Researcher: The binder covers a surface made of helices, a short loop and a longer loop flanked by strands. It belongs to a PadR family transcriptional regulator from Actinomycetes, or possibly one domain of it.

The target sequence is: MKRALLPYLVLRQLQEEPAHGYLILARLEQLGVHGVKSGTLYPLLRSMEENGEVTSHWQTADSGPARKVFQLSDQGIAAIELLTEWFSDLDFTEQDEERA

The starting minibinder, 79 residues long, is: HKTLEEKRIELTRELKALKKDGYELIMPPPIPNQYEYNLSDDKTGLNYNVILWQKGEKIGIQLNRPDPKIEKIIEKVMQ

Co-folded model of the target and the binder:
Amino acid sequence: MKRALLPYLVLRQLQEEPAHGYLILARLEQLGVHGVKSGTLYPLLRSMEENGEVTSHWQTADSGPARKVFQLSDQGIAAIELLTEWFSDLDFTEQDEERA
Amino acid sequence: HKTLEEKRIELTRELKALKKDGYELIMPPPIPNQYEYNLSDDKTGLNYNVILWQKGEKIGIQLNRPDPKIEKIIEKVMQ
């Protein structure tokens, strides 16, 4: 899977449920997207927040640290819908699928 | 019996020293009574999150994923 789709994959995960950054990293690994560092993900989340696609809030606990939880905004939902439709319209028939 | 500030100084120093072992450290801005450390192991690509926190008289350190080197540092700091 190509890392060029990282922003889309992050938005897709937040569409499923809100998450803190560590959970997002763990889920990317489970999807087979390896080697995504904190130094890559957190600036991306910040950019998404600055663009209005993502919001965040601090989740506290009686015992333990507060964690910053990210969630989609309405604008983020619209962005996913646009990207999903865009990808469904693309034709990649020129790609070779198999080589010896 | 160390204060939060004493633990913060020691934890920061010890985690920075892991650079020699191939860890990259990023420290987000703190919030009151909480300090966060994000480490990436260059060899494995694994990410680690360490949070030093205090609520009332209780001080704790949370680690999201086991790592012998990081765990040893945490034990030392919490001693």

Modeller: Every structure and outcome here is a computed prediction, with no binding measurements behind it. Each variant makes replacements in the best binder so far, the reference, and is compared with it.

Researcher: Is the prediction gain, loss or no change from N38H?

Modeller: Gain. On the binder's second strand, N38 lies against target S38 and Y42. Histidine keeps both and reaches target Y22 with packing and a hydrogen bond, while binder S40 adds a hydrogen bond to target S38. A polar ring plausibly suits these tyrosines. H38 joins the reference.

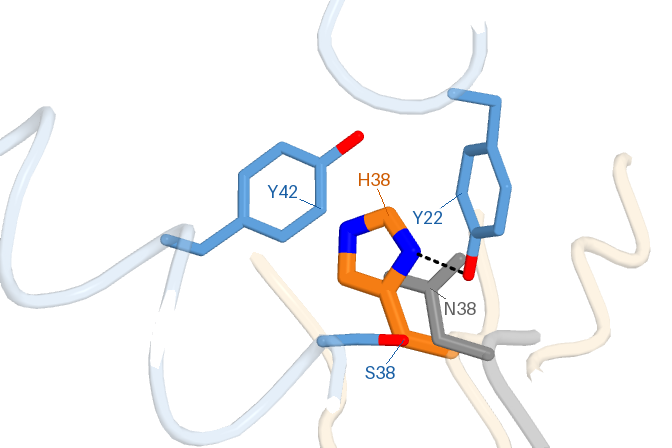
N38H with target Y22, S38 and Y42, showing the old side chain in gray, the new in orange and target residues in blue. Each close-up shows one of several predicted models, with close polar atoms joined by dashes; only those that persist from model to model count as bonds in the text.

Researcher: Judge the W53V variant: does predicted binding drop?

Modeller: Yes, it drops. W53, on the third strand, rests against G64 and P65 in the target's long loop. Valine makes no lasting contact, and the binder sits differently, probably because a small side chain cannot replace the broad ring. W53 stays.

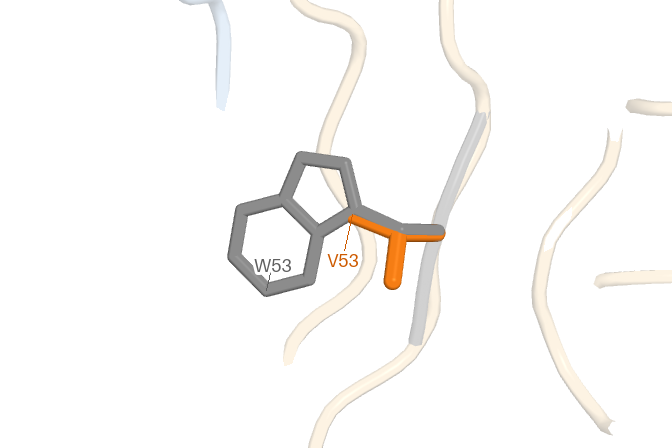
W53V, with the earlier binder laid onto the variant's pose.

Researcher: Would N64A tighten or loosen the modelled grip?

Modeller: Tighten it. This loop asparagine only grazes target Y22, whereas alanine settles against it. Binder R65 and the backbone of binder N47 gain hydrogen bonds to that tyrosine, though binder S40 loses its bond to target S38. A smaller side chain may allow a closer fit. A64 is carried forward.

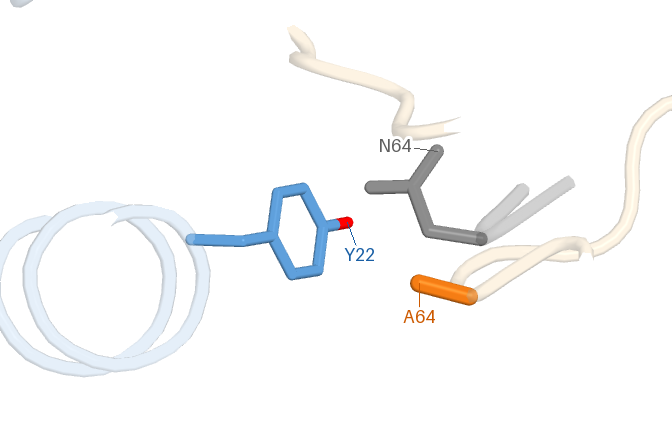
N64A with target Y22.

Researcher: Gain, loss or no change from W53Q with K55V?

Modeller: A large predicted loss. On the third strand, W53 covers target G64 and P65, and K55 hydrogen-bonds to the backbone of target A61 and G64. The variant cannot be placed reliably. Both replacements may weaken the hold on that loop, but their shares are unknown.

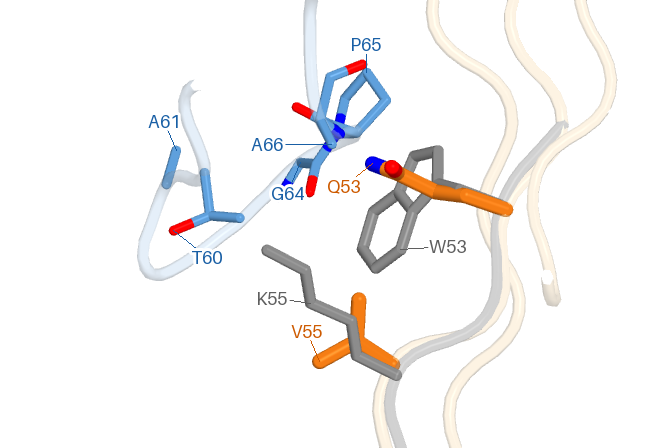
W53Q and K55V laid onto the reference pose, with target A61, G64 and P65.

Researcher: Does Y48F lower predicted binding?

Modeller: No, it holds steady. Either ring at this third-strand position only brushes target Y22, so the hydroxyl seems to matter little. The reference keeps Y48.

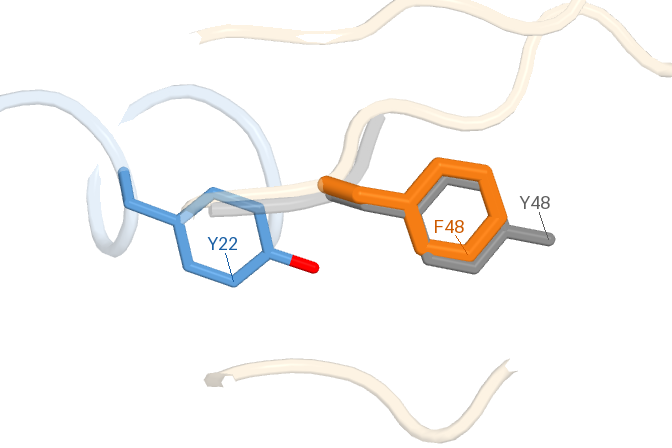
Y48F with target Y22.

Researcher: Would E36L with Q62L tighten or loosen the expected grip?

Modeller: Loosen it greatly. E36, on the second strand, skims target Y42. Q62, on the fourth, touches target P65 and hydrogen-bonds to target R67. With both leucines, no dependable pose emerges. Losing polar groups may be costly here, but neither replacement is isolated.

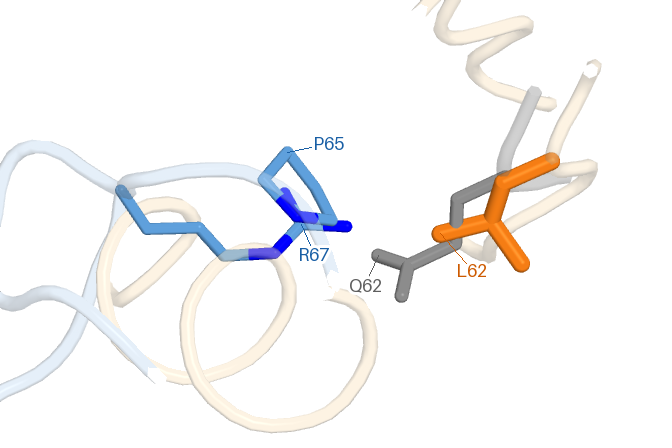
Q62L laid onto the reference pose, with target P65 and R67.

Researcher: Gain, loss or no change from P28E with N49Q?

Modeller: A predicted gain. The loop proline has no stable contact, whereas glutamate lies against target Y42 and forms a salt bridge with target R46. On the third strand, Q49 preserves the asparagine's contact with target Y22 and hydrogen bond to target R67. Binder W53 also reaches target S63. The new charge pair may help, but the credit belongs to the replacements jointly, and both enter the reference.

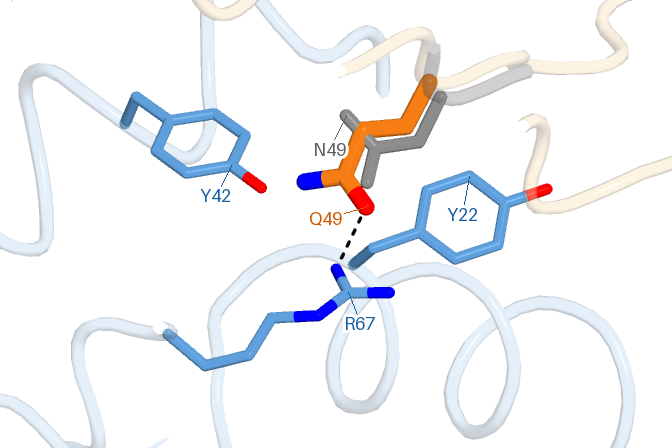
N49Q with target Y22, Y42 and R67.

Researcher: Judge G45E: does computed binding fall?

Modeller: No, it stays about level. Glutamate gives this third-strand position a contact with target G35 that glycine lacks, while binder E28 slips off target Y42. These may offset each other. G45 stays.

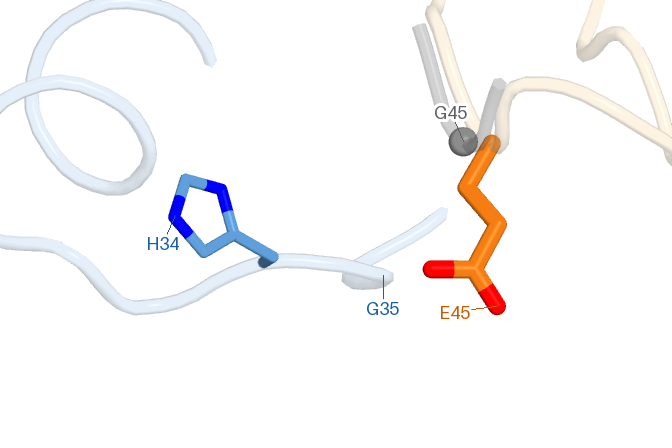
G45E with target H34 and G35.

Researcher: Would L46K with R65F tighten or loosen the modelled hold?

Modeller: Loosen it sharply. On the third strand, L46 grazes target E29, and lysine finds no steady partner. In the binder's loop, phenylalanine lies against target Y22 but forfeits arginine's hydrogen bond to it and salt bridge with target E29. Binder N47 and Y48 gain contacts with that tyrosine, yet binder Q49 and I51 lose theirs with target R67, and W53 leaves target S63. The lost polar pairings are a plausible cause, though the replacements cannot be separated.

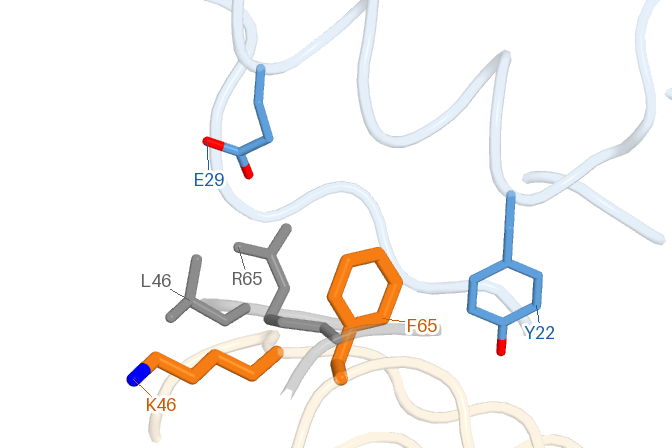
L46K and R65F with target Y22 and E29.

Researcher: Gain, loss or no change from E28L with Q49E?

Modeller: No real change is predicted. Leucine retains target Y42 but gives up the salt bridge to target R46. E49 still touches target Y22 and turns the hydrogen bond with target R67 into a salt bridge. Binder I26 picks up target S38 and G39, and binder H38 picks up target Y22. The trades may balance, and the reference stands.

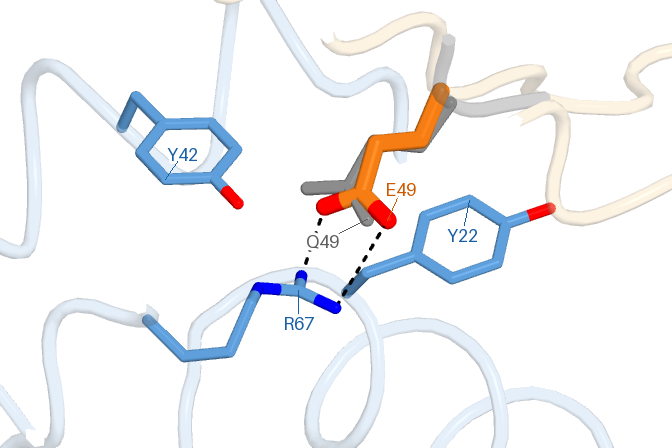
Q49E with target Y22, Y42 and R67.

Researcher: Judge N47Y with W53Q: does predicted binding drop?

Modeller: Yes, steeply, and the binder's placement becomes uncertain. N47, on the third strand, nestles against target L25 and K37 and hydrogen-bonds to the backbone of target V36 and S38. Tyrosine may be too bulky there, but the variant also removes W53's ring from the target's long loop, so either could be responsible.

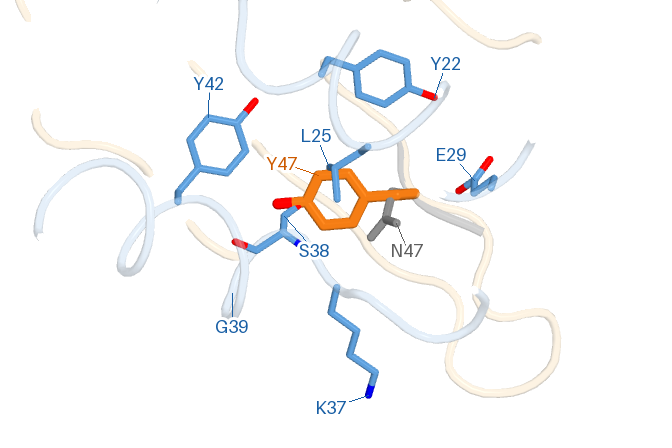
N47Y laid onto the reference pose, with target Y22, L25, K37 and S38.

Researcher: Would Q62E tighten or loosen the computed grip?

Modeller: Neither, likely. Glutamate keeps glutamine's contact with target P65 and adds a salt bridge to target R67. However, binder I51 parts from that arginine and binder E28 from target Y42, perhaps cancelling the benefit. Q62 stays.

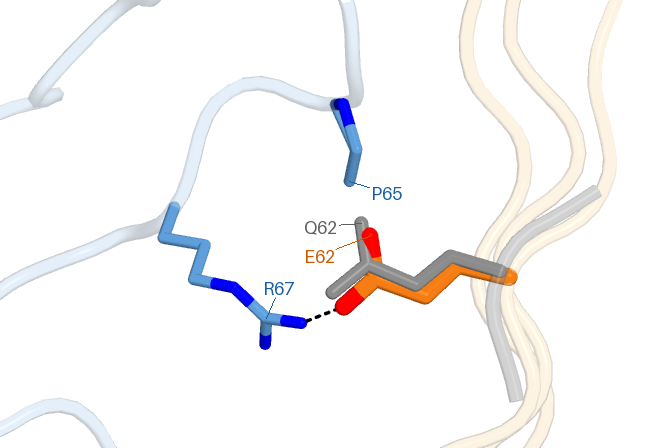
Q62E with target P65 and R67.

Researcher: Gain, loss or no change from I51V with W53R?

Modeller: A large predicted loss, with no trustworthy pose. Along the third strand, I51 meets target P65 and R67, and W53 spans target S63, G64 and P65. Shortening one and charging the other probably disrupts this nonpolar patch, although their separate effects are unknown.

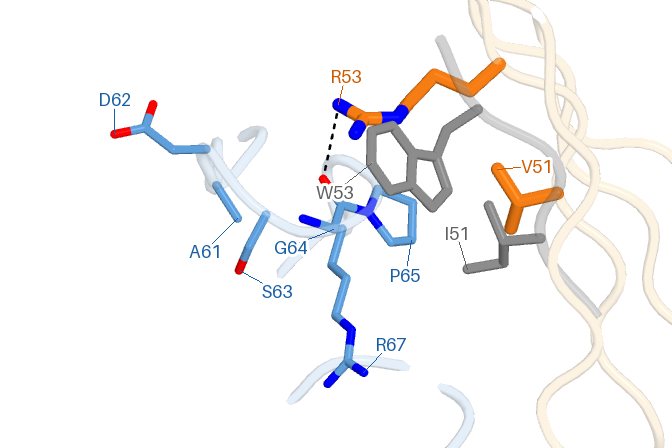
I51V and W53R with target S63, G64, P65 and R67.

Researcher: Does expected binding drop for K58T with A64I?

Modeller: Yes, a long way. On the fourth strand, threonine loses lysine's hydrogen bond to target S63. Isoleucine still meets target Y22, but binder E28, Q49 and W53 lose their packing with target Y42, Y22 and S63, respectively. Shorter reach at 58, crowding at 64, or both could explain it.

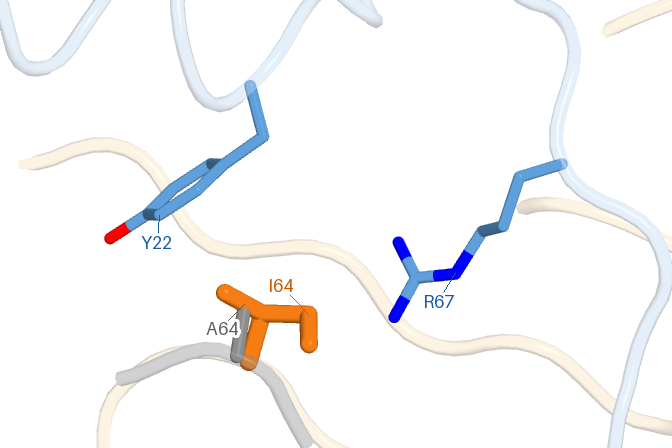
A64I with target Y22 and R67.

Researcher: Would N47L tighten or loosen the modelled grip?

Modeller: Loosen it severely, leaving no reliable placement. Leucine is close to asparagine in size, but its side chain cannot hydrogen-bond to the backbone of target V36 and S38. That suggests filling the space is not enough.

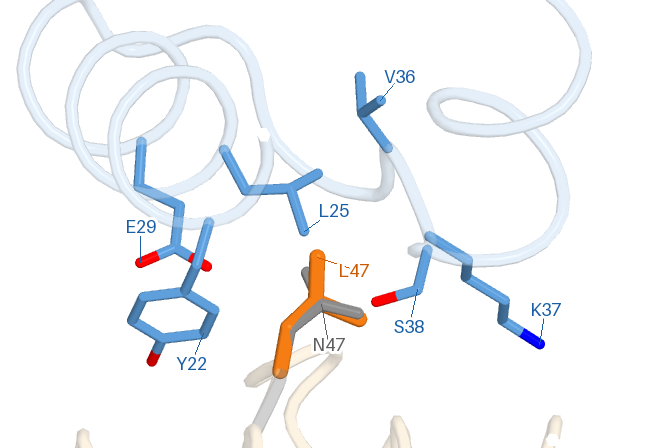
N47L laid onto the reference pose, with target L25, V36, K37 and S38.

Researcher: Gain, loss or no change from I9K with Q62E?

Modeller: Essentially no predicted change. Position 9, in the binder's first helix, makes no lasting target contact with either side chain. E62 again pairs with target R67 while the same contacts of binder E28 and I51 disappear. Neither replacement is kept.

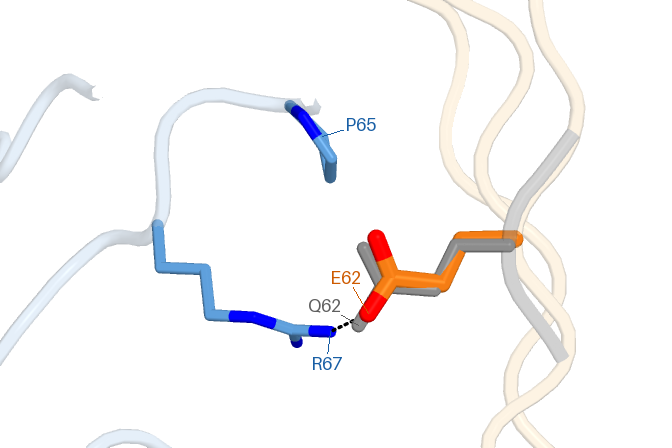
Q62E with target P65 and R67.

Researcher: Judge Q49E with Q62T: does predicted binding fall?

Modeller: No, it holds about steady. E49 stays against target Y22 and forms a salt bridge with target R67, and T62 still touches target P65. Binder I51 loses target R67 and binder E28 loses target Y42, possibly offsetting the charge pair. The reference is unchanged.

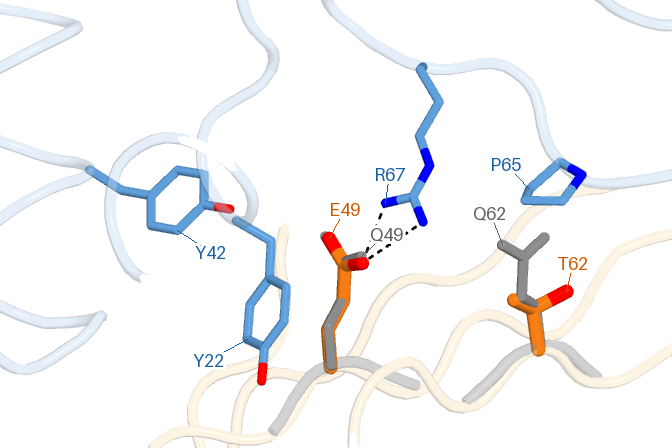
Q49E and Q62T with target Y22, Y42, P65 and R67.

Researcher: Would N47R tighten or loosen the expected hold?

Modeller: Loosen it greatly, with no convincing pose. Arginine can donate hydrogen bonds, but it is long and charged, probably a poor fit where asparagine tucks against the target's backbone beside its positive K37.

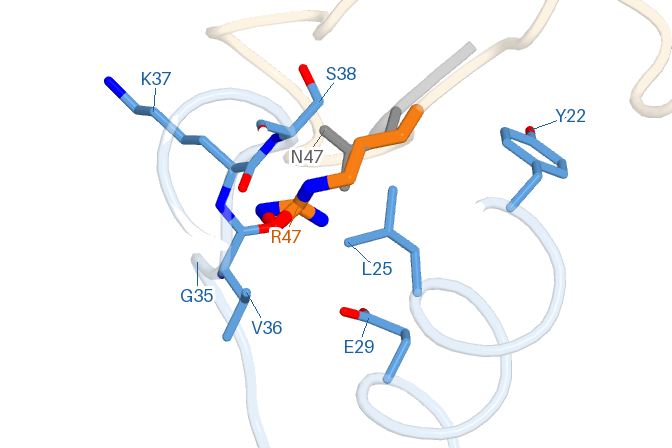
N47R laid onto the reference pose, with target L25, E29, V36, K37 and S38.

Researcher: Gain, loss or no change from N47G?

Modeller: A large predicted loss, and the pose is again unresolved. Glycine has no side chain to meet target L25 and K37 or bond to target V36 and S38. Excess bulk alone therefore seems unable to explain this position's sensitivity.

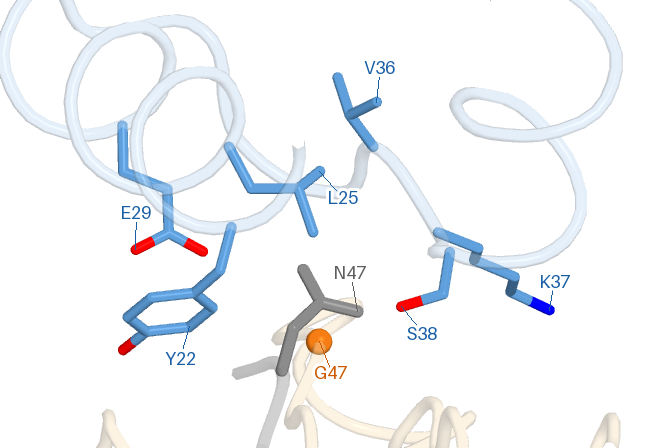
N47G laid onto the reference pose, with target L25, V36, K37 and S38.

Researcher: Which design comes out best overall?

Modeller: The one carrying P28E, N38H, N49Q and N64A. It is predicted to be far better than the start, with a confidently modelled interface.

Its sequence is: HKTLEEKRIELTRELKALKKDGYELIMEPPIPNQYEYHLSDDKTGLNYQVILWQKGEKIGIQLARPDPKIEKIIEKVMQ

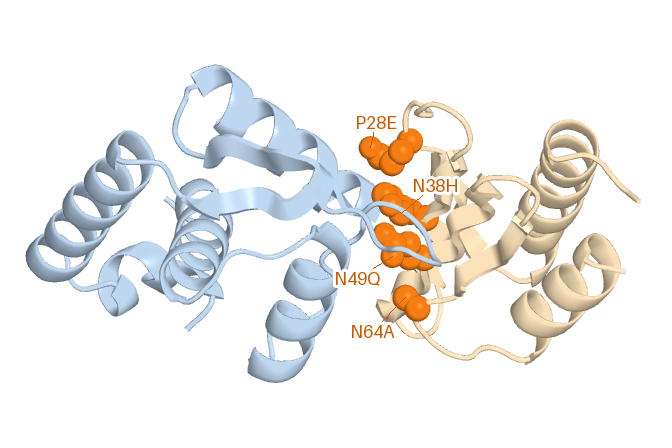
The whole final complex, with the target pale blue, the binder pale orange and the side chains changed by P28E, N38H, N49Q and N64A as orange spheres.

Researcher: What does this target want from a binder?

Modeller: The predictions favor asparagine at binder position 47, bonding to the backbone of target V36 and S38, and tryptophan's broad ring at 53 against the target's long loop. Binder I51, K55 and K58 also hold that loop, though they change only in paired replacements. Around target Y22 and Y42, the predictions favor histidine's polar ring at binder position 38 and a small alanine at 64.

The favored design also matches charges, with binder R65 facing target E29 and binder E28 facing target R46, although a paired variant does about as well without the latter bridge. Binder E24 and D42 pair with target K37, but no variant tests them. Binder positions 49 and 62 accept several polar side chains, and a salt bridge from either to target R67 brings no clear predicted gain.

The predictions argue against leucine, arginine or glycine at 47 and valine at 53. On the weaker evidence of paired replacements, they also discourage extra bulk at 64 and nonpolar side chains in place of binder K55, Q62 or R65.